The binder covered a surface of a heavy-metal-associated domain-containing protein from Cytophagales that was made up of β-strands, a neighbouring helix and adjoining loops, and that mixed hydrophobic with charged side chains. The binder was a nanobody of 125 residues. Residues were numbered sequentially along each chain, without an antibody numbering scheme.

Target sequence: MTLKAMAHGRYILNFKGIPPLPADDMKLIRSKTQLVDASRKTLLVEGNEETVMNELARKLPQWTVSKESCYTVPTTRPAVQKPPKS

Starting binder: QVQLQESGGGLVQAGGSLRLSCAASGRTDLIFLTGWYRQAPGKEREFVATIDMTDIPNYADSVKGRFTISRDNAKNTVYLQMNSLKPEDTAVYYCAAQESYHRSRSRRPEFYEYWGQGTQVTVSS

Predicted starting complex, target first:
């Protein structure tokens, strides 16, 4: 386990509005995180918890921000991914 | 839902340049990632370049430094500027788009929902 694994938290950012996603919001998100997946209005990002859950959540009022985490799951199941809202 | 139309292909001498265009119509607000692929006769379709909605590009190693992908949002058009063309760049070039992004699979053609018909680029030696 390296020091960088500690910064490898994953977070779900969901845009509350109607596409297109705001360019300024996307620039901010991309500057502070690493984009893993995007579909419709939902982004999966990697980043520092303080940055994502505090700084980005405060600066991005049009988005919901949550930690990607599994509720306790069987050891043979993959982590649950939240589907995009439509 | 989204329609893509390529243009700009043709015959060019080695060392020359061409600019390909990919005009998008329909629900263009849904496009996250647009890419260019190419296919030479008897070969598999090959990734060339992508650009996402934040204008971040990605290139195949074989074209880095020679090709530039860009967007014009007002025209819903993505361009591929191809400089220093080589005979091995000869292929049909396809524009493709997807509504999603998958970091580990962004170059995989099977994740693109929309494709153009292709435009022929021929580079003579």
């Amino acid at each position: 386990m390296t020091l960088k694994a500690m910064a490898h938290g994953r977070y779900i950012l969901n845009f509350k509005g109607i596409p297109p996603l705001p360019a300024d919001d996307m620039k901010l998100i991309r500057s502070k995180t690493q984009l893993v997946d995007a579909s419709r209005k939902t982004l999966l990002v990697e980043g520092n918890e303080e940055t994502v859950m505090n700084e980005l959540a405060r600066k991005l009022p049009q988005w919901t921000v949550s930690k990607e985490s599994c509720y306790t799951v069987p050891t043979t199941r993959p982590a649950v991914q939240k589907p995009p809202k439509s | 839902q989204v329609q893509l139309q390529e243009s700009g292909g043709g015959l060019v001498q080695a060392g020359g340049s061409l600019r390909l265009s990919c005009a998008a119509s329909g629900r263009t607000d849904l496009i996250f990632l647009t890419g260019w692929y190419r296919q030479a006769p008897g070969k598999e379709r090959e990734f060339v370049a992508t650009i996402d909605m934040t204008d971040i590009p990605n290139y195949a190693d074989s074209v880095k430094g020679r090709f530039t992908i860009s967007r014009d949002n007002a025209k819903n058009t993505v361009y591929l500027q191809m400089n220093s063309l080589k005979p091995e760049d000869t292929a049909v070039y396809y524009c493709a788009a997807q509504e999603s992004y998958h970091r580990s699979r962004s170059r995989r053609p099977e994740f693109y929902e929309y494709w153009g018909q292709g435009t022929q680029v021929t580079v003579s030696s």

All structures and binding outcomes were predicted by computer, and none was measured. In the starting model, the binder's CDR1 loop touched target Pro20, Met26, Leu35 and Ala38. CDR2 lay against target Leu21 and the helix residues Met26 and Arg30, and CDR3 ran along the target strand from Leu35 to Ser39. Each trial edited the best design so far, the incumbent, and edits were carried forward only when predicted binding improved.

With H102S made in CDR3, recognition of the target was predicted to continue essentially unaltered. Serine kept the hydrogen bond that histidine had made to target Asp37, suggesting that a small polar group sufficed. The pose shifted, and binder Phe32 exchanged target Met26 and Leu35 for Leu21, Ser39 and Arg40.

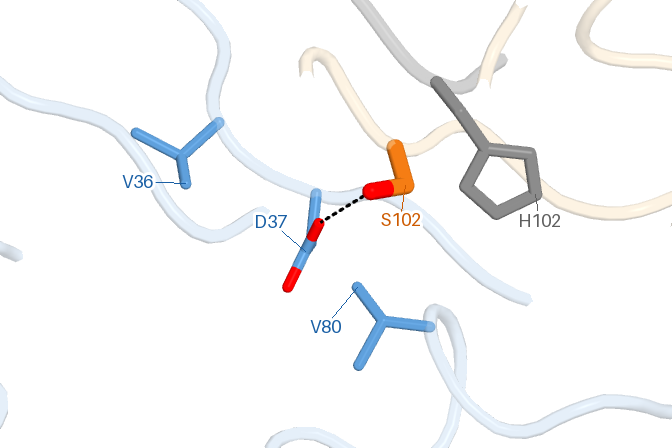
H102S is shown with the old side chain in gray, the new one in orange, and target Val36, Asp37 and Val80 in blue. These views use one predicted model apiece and draw its polar contacts as dashes; the text goes by what most predictions agree on, which may be fewer bonds.

For R103L in CDR3, the computed verdict was weaker binding. Leucine preserved the backbone hydrogen bond and packing with target Val36 and also touched Gln34, but could not replace arginine's salt bridge to Glu46. That loss probably outweighed any relief from removing a positive charge near target Arg10. The pose shifted, with binder Phe32 changing partners as before.

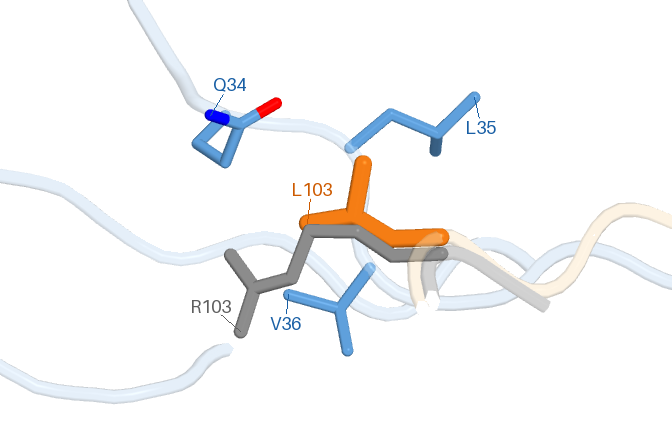
R103L is shown with target Gln34, Leu35 and Val36, the old binder laid onto the new pose.

When R103P was evaluated, the variant was predicted to bind far more weakly than the incumbent, and it could not be placed reliably on the target. Proline lacks both the charge that paired with target Glu46 and a backbone amide hydrogen. It may therefore also have disrupted the main-chain pairing with target Val36, which leucine had preserved.

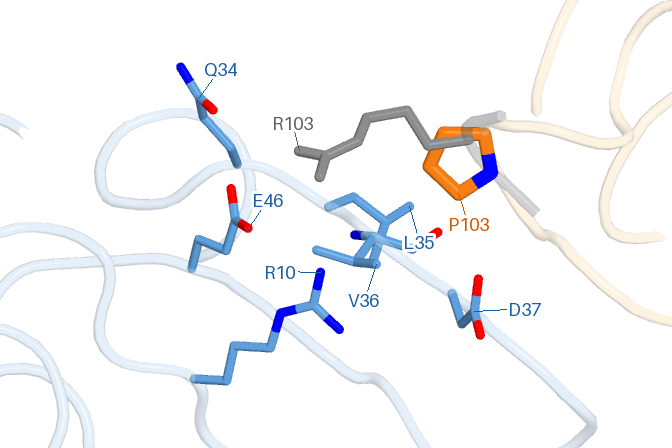
R103P is laid onto the earlier pose beside target Arg10, Val36 and Glu46.

With I56P in CDR2 and R103K in CDR3 made together, predicted recognition deteriorated sharply, and no dependable pose emerged. Binder Ile56 had only grazed target Arg30, whereas Arg103 had engaged target Val36 and Glu46. Proline may have distorted CDR2, or the shorter lysine may have paired poorly with Glu46 despite its charge. The trial did not separate these possibilities.

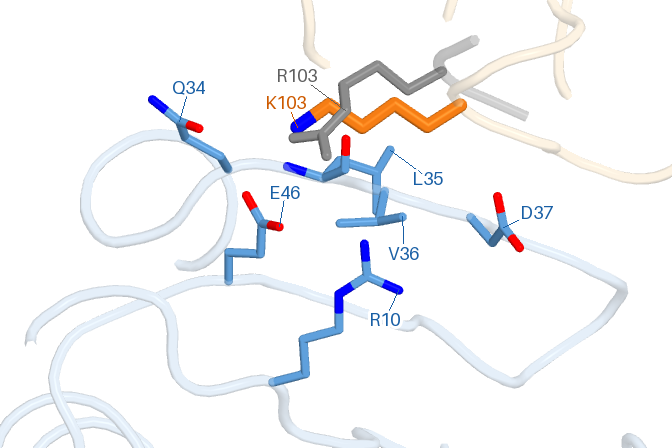
R103K is laid onto the earlier pose beside target Arg10, Val36 and Glu46.

For N58D in CDR2 combined with Q98A in CDR3, the computed verdict was improved binding, and this variant became the incumbent. Neither position contacted the target consistently, before or after. The pose shifted, and binder Phe32 left target Met26 and Leu35 for Leu21, Ser39 and Arg40. The same exchange had already occurred without benefit, so the contacts did not explain the gain, and neither edit could be credited alone.

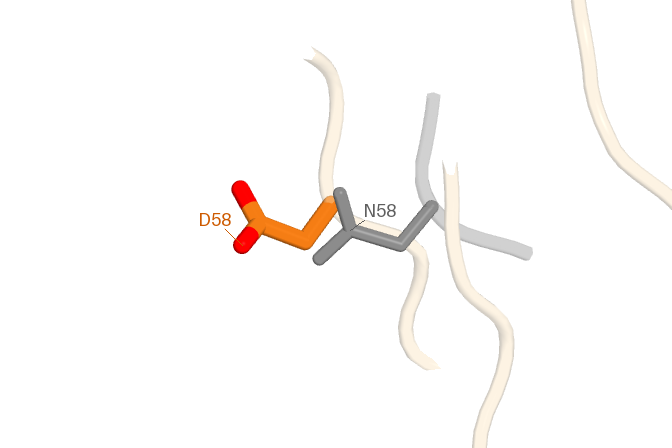
N58D is shown with no target residue close enough to be drawn.

Evaluation of T54Q in CDR2 gave a binder expected to bind more weakly than the incumbent. Like threonine, glutamine rested against target Met26 and Arg30, and it added a hydrogen bond to the Met26 backbone. However, the pose moved and binder Ile56 lost contact with target Arg30, suggesting that the longer side chain fitted less well against the helix.

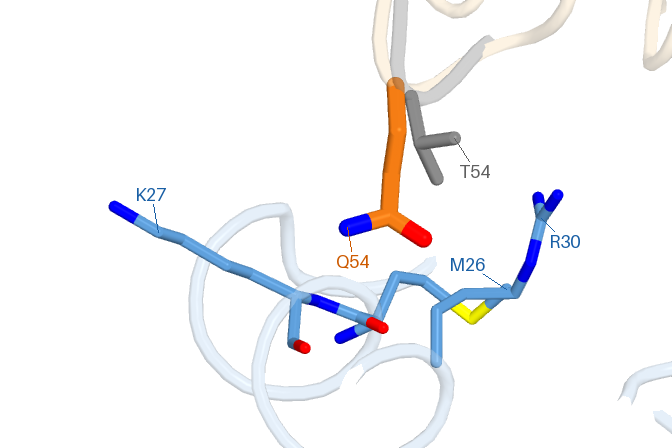
T54Q is shown with target Met26, Lys27 and Arg30, the old binder laid onto the new pose.

With F32W made in CDR1, predicted recognition stayed about the same. Tryptophan retained phenylalanine's contacts with target Leu21, Ala38 and Ser39, reached Met26 and Leu43, and hydrogen-bonded to the Arg40 backbone. Binder Met53 meanwhile lost its contact with target Met26, which may have offset what the larger ring added.

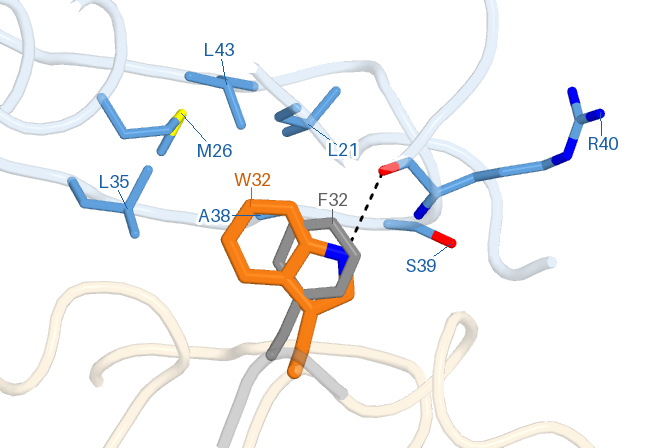
F32W is shown among target Leu21, Met26, Ala38, Ser39, Arg40 and Leu43.

For D52Y in CDR2, the computed verdict was much weaker binding. Binder Asp52 had no persistent contact in the incumbent, although it had formed a salt bridge with target Arg30 in the starting model. Tyrosine packed against target Leu35 and binder Phe32 reached target Leu43, while binder Ile56 lost target Arg30. Replacing a small acidic group near that arginine with a bulky neutral ring plausibly cost more than the new packing returned.

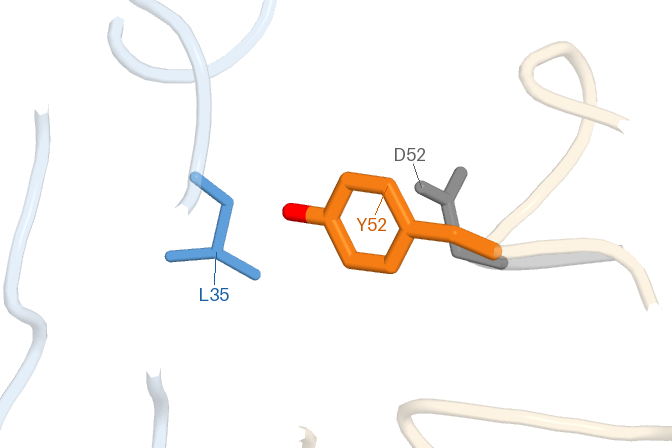
D52Y is shown with target Leu35, the old binder laid onto the new pose.

When Y101R in CDR3 was evaluated, modelled binding fell far below that of the incumbent, and the binder's placement became uncertain. Tyrosine had lain across target Leu35, Val36 and Asp37 while its main chain bonded to that of Ala38. A flexible, charged arginine was probably a poor substitute for a flat ring on this partly hydrophobic strand.

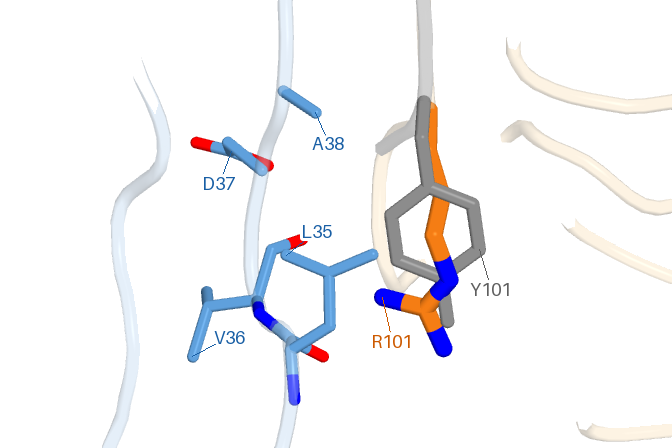
Y101R is laid onto the earlier pose beside target Leu35, Val36, Asp37 and Ala38.

With M53D in CDR2 and R103A in CDR3 made together, recognition was predicted to deteriorate greatly, and no reliable complex was obtained. Aspartate put a charge where methionine had covered the hydrophobic target residues Leu21 and Met26, and alanine removed the partner of target Glu46. Either edit, or both, could have been responsible.

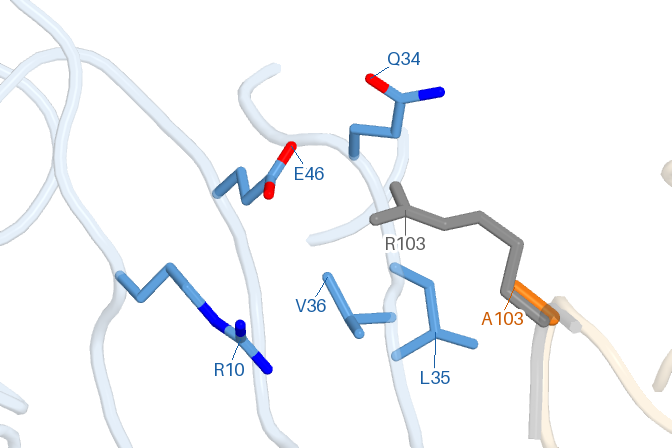
R103A is shown with target Arg10, Gln34, Leu35, Val36 and Glu46.

For H102Y in CDR3, the computed verdict was little change in binding. Tyrosine leaned on target Asp37, as histidine did in the incumbent, so the position appeared to tolerate a larger ring. Binder Phe32 returned to target Met26 and Leu35, giving up Leu21, Ser39 and Arg40.

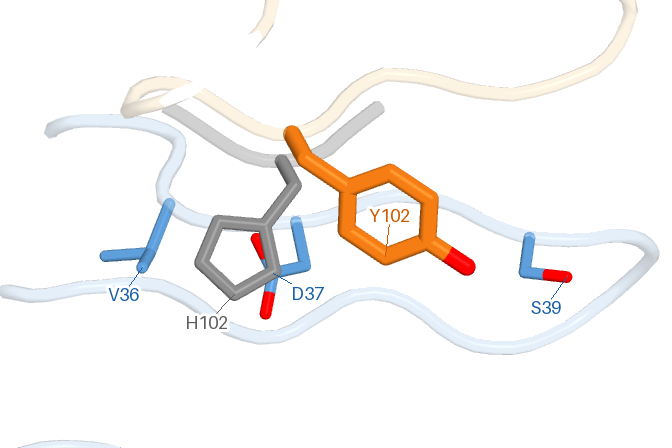
H102Y is shown with target Val36, Asp37 and Ser39.

Evaluation of S106R in CDR3 gave a binder predicted to bind more strongly than the incumbent, and the edit was carried forward. Neither serine nor arginine made a lasting contact with the target, and no contacts changed elsewhere. An effect on loop conformation or overall charge was possible, but the contacts offered no explanation.

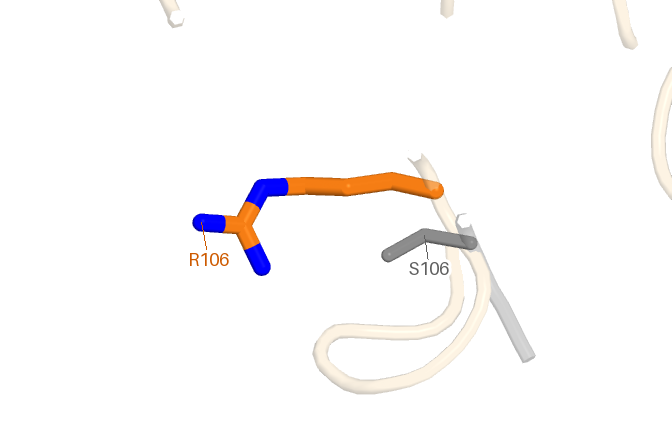
S106R is shown with no target residue near enough to be drawn.

With D29S made in CDR1, predicted recognition continued at about the same level. Aspartate had only brushed Pro19 and Pro20 in a target loop, and serine settled against Pro20. The negative charge therefore seemed to contribute little at this edge of the interface.

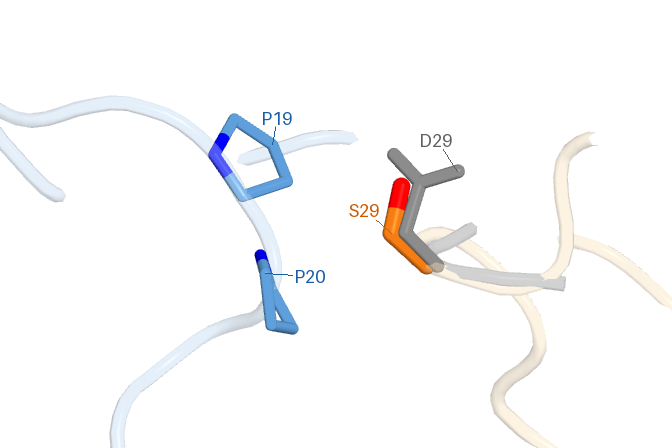
D29S is shown with target Pro19 and Pro20.

For T54W in CDR2, the computed verdict was weaker binding. Tryptophan kept the packing against target Met26 and Arg30 and extended to Ile29 and Leu35, but threonine's hydrogen bond to Arg30 was lost and the pose shifted. Together with T54Q, this suggested that larger side chains here displaced the binder, even when they made additional contacts.

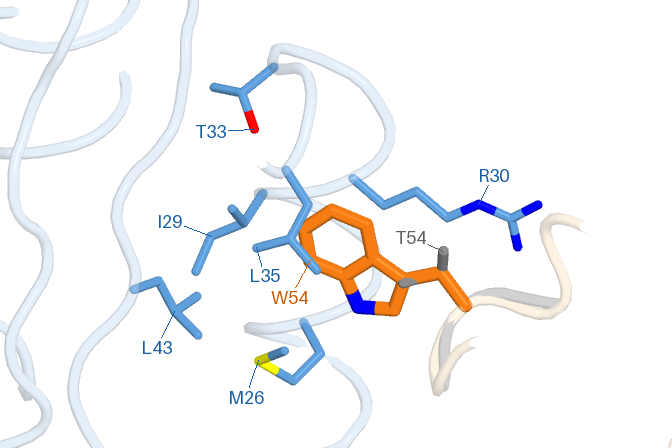
T54W is shown with target Met26, Ile29, Arg30 and Leu35, the old binder laid onto the new pose.

When H102S was evaluated again, now alongside N58D, Q98A and S106R, the variant was predicted to bind more strongly than the incumbent and replaced it. Histidine had both packed against and hydrogen-bonded to target Asp37, whereas serine kept only the hydrogen bond. The edit had been neutral in the starting design, so its value apparently depended on the surrounding sequence, although the contacts did not show why.

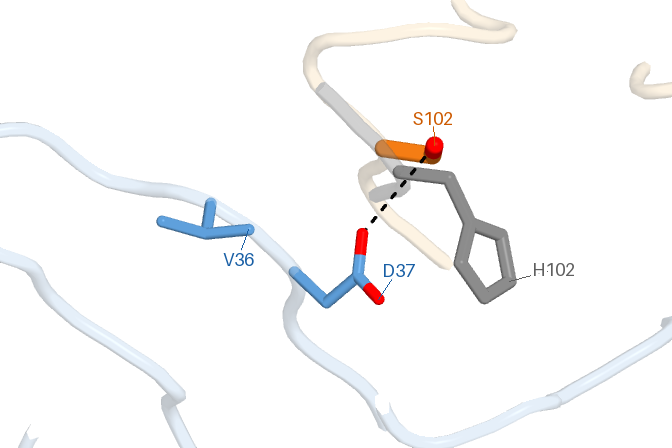
H102S is shown with target Val36 and Asp37, the old binder laid onto the new pose.

With E99Y made in CDR3, recognition was expected to remain much the same. Glutamate and tyrosine each only skimmed target Ser39 and Arg40, probably too lightly for their different chemistry to matter. Binder Thr54 gained a hydrogen bond to target Arg30 without evident benefit.

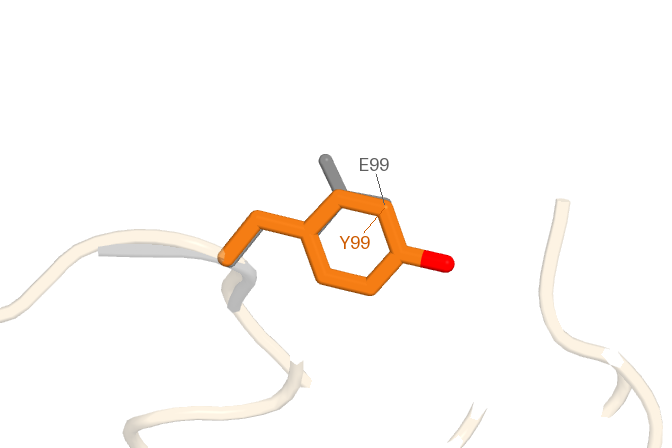
E99Y is shown with no target residue close enough to be drawn.

For F111M in CDR3, the computed verdict was steady binding. Neither the aromatic ring nor the more flexible methionine touched the target consistently, in keeping with a position outside the main contact surface.

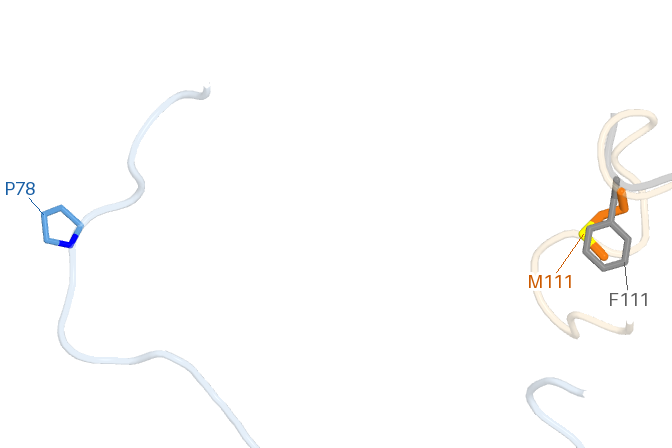
F111M is shown with target Pro78.

Evaluation of F32Y in CDR1 gave a binder predicted to bind about as strongly as the incumbent. Tyrosine kept the contacts with target Leu21, Ala38 and Ser39, added Leu43, and hydrogen-bonded to the backbone of Arg40 instead of packing against that residue. As with tryptophan, the added hydrogen bond brought no clear advantage.

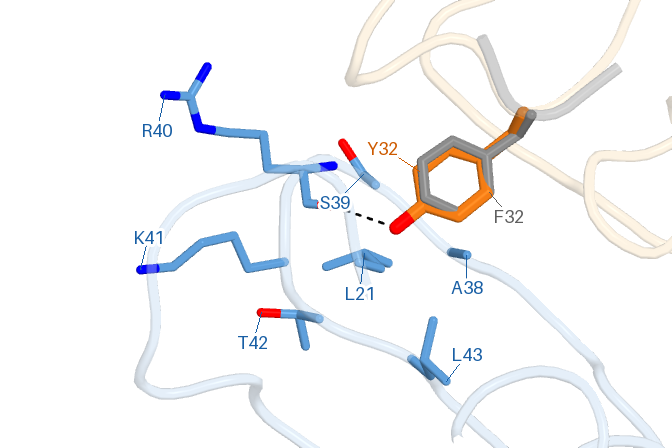
F32Y is shown among target Leu21, Ala38, Ser39, Arg40 and Leu43.

The best design overall carried N58D, Q98A, H102S and S106R. Its predicted binding was far better than that of the starting design, and its interface was modelled with confidence.

Final binder: QVQLQESGGGLVQAGGSLRLSCAASGRTDLIFLTGWYRQAPGKEREFVATIDMTDIPDYADSVKGRFTISRDNAKNTVYLQMNSLKPEDTAVYYCAAAESYSRSRRRRPEFYEYWGQGTQVTVSS

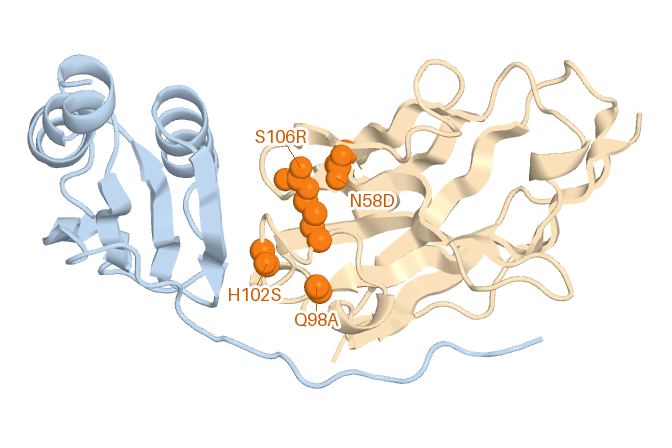
The final complex is shown with the target in pale blue, the binder in pale orange, and the side chains that differ from the start as orange spheres.

Overall, the predictions favored a binder whose CDR3 paired with the target strand, with binder Tyr101 and Arg103 making backbone hydrogen bonds to target Ala38 and Val36, respectively. The preferred side chains were an aromatic tyrosine at 101 to cover the strand, a small polar serine at 102 to bond with target Asp37, and an arginine at 103 to reach target Glu46. Against the target helix, the best design kept an acidic Asp52 facing target Arg30, a compact Thr54, and a hydrophobic Met53 on target Met26, although Met53 was never edited alone. Binder position 32 accepted each aromatic residue tried, and positions 29, 99 and 111 tolerated their substitutions. Arg106 and the combination of Asp58 and Ala98 were favored in the binder despite lacking stable target contacts.

The predictions argued against larger side chains at binder positions 52 and 54, arginine at 101, and replacement of Arg103, especially by proline. Additional contacts alone were a poor guide to stronger predicted binding at this site.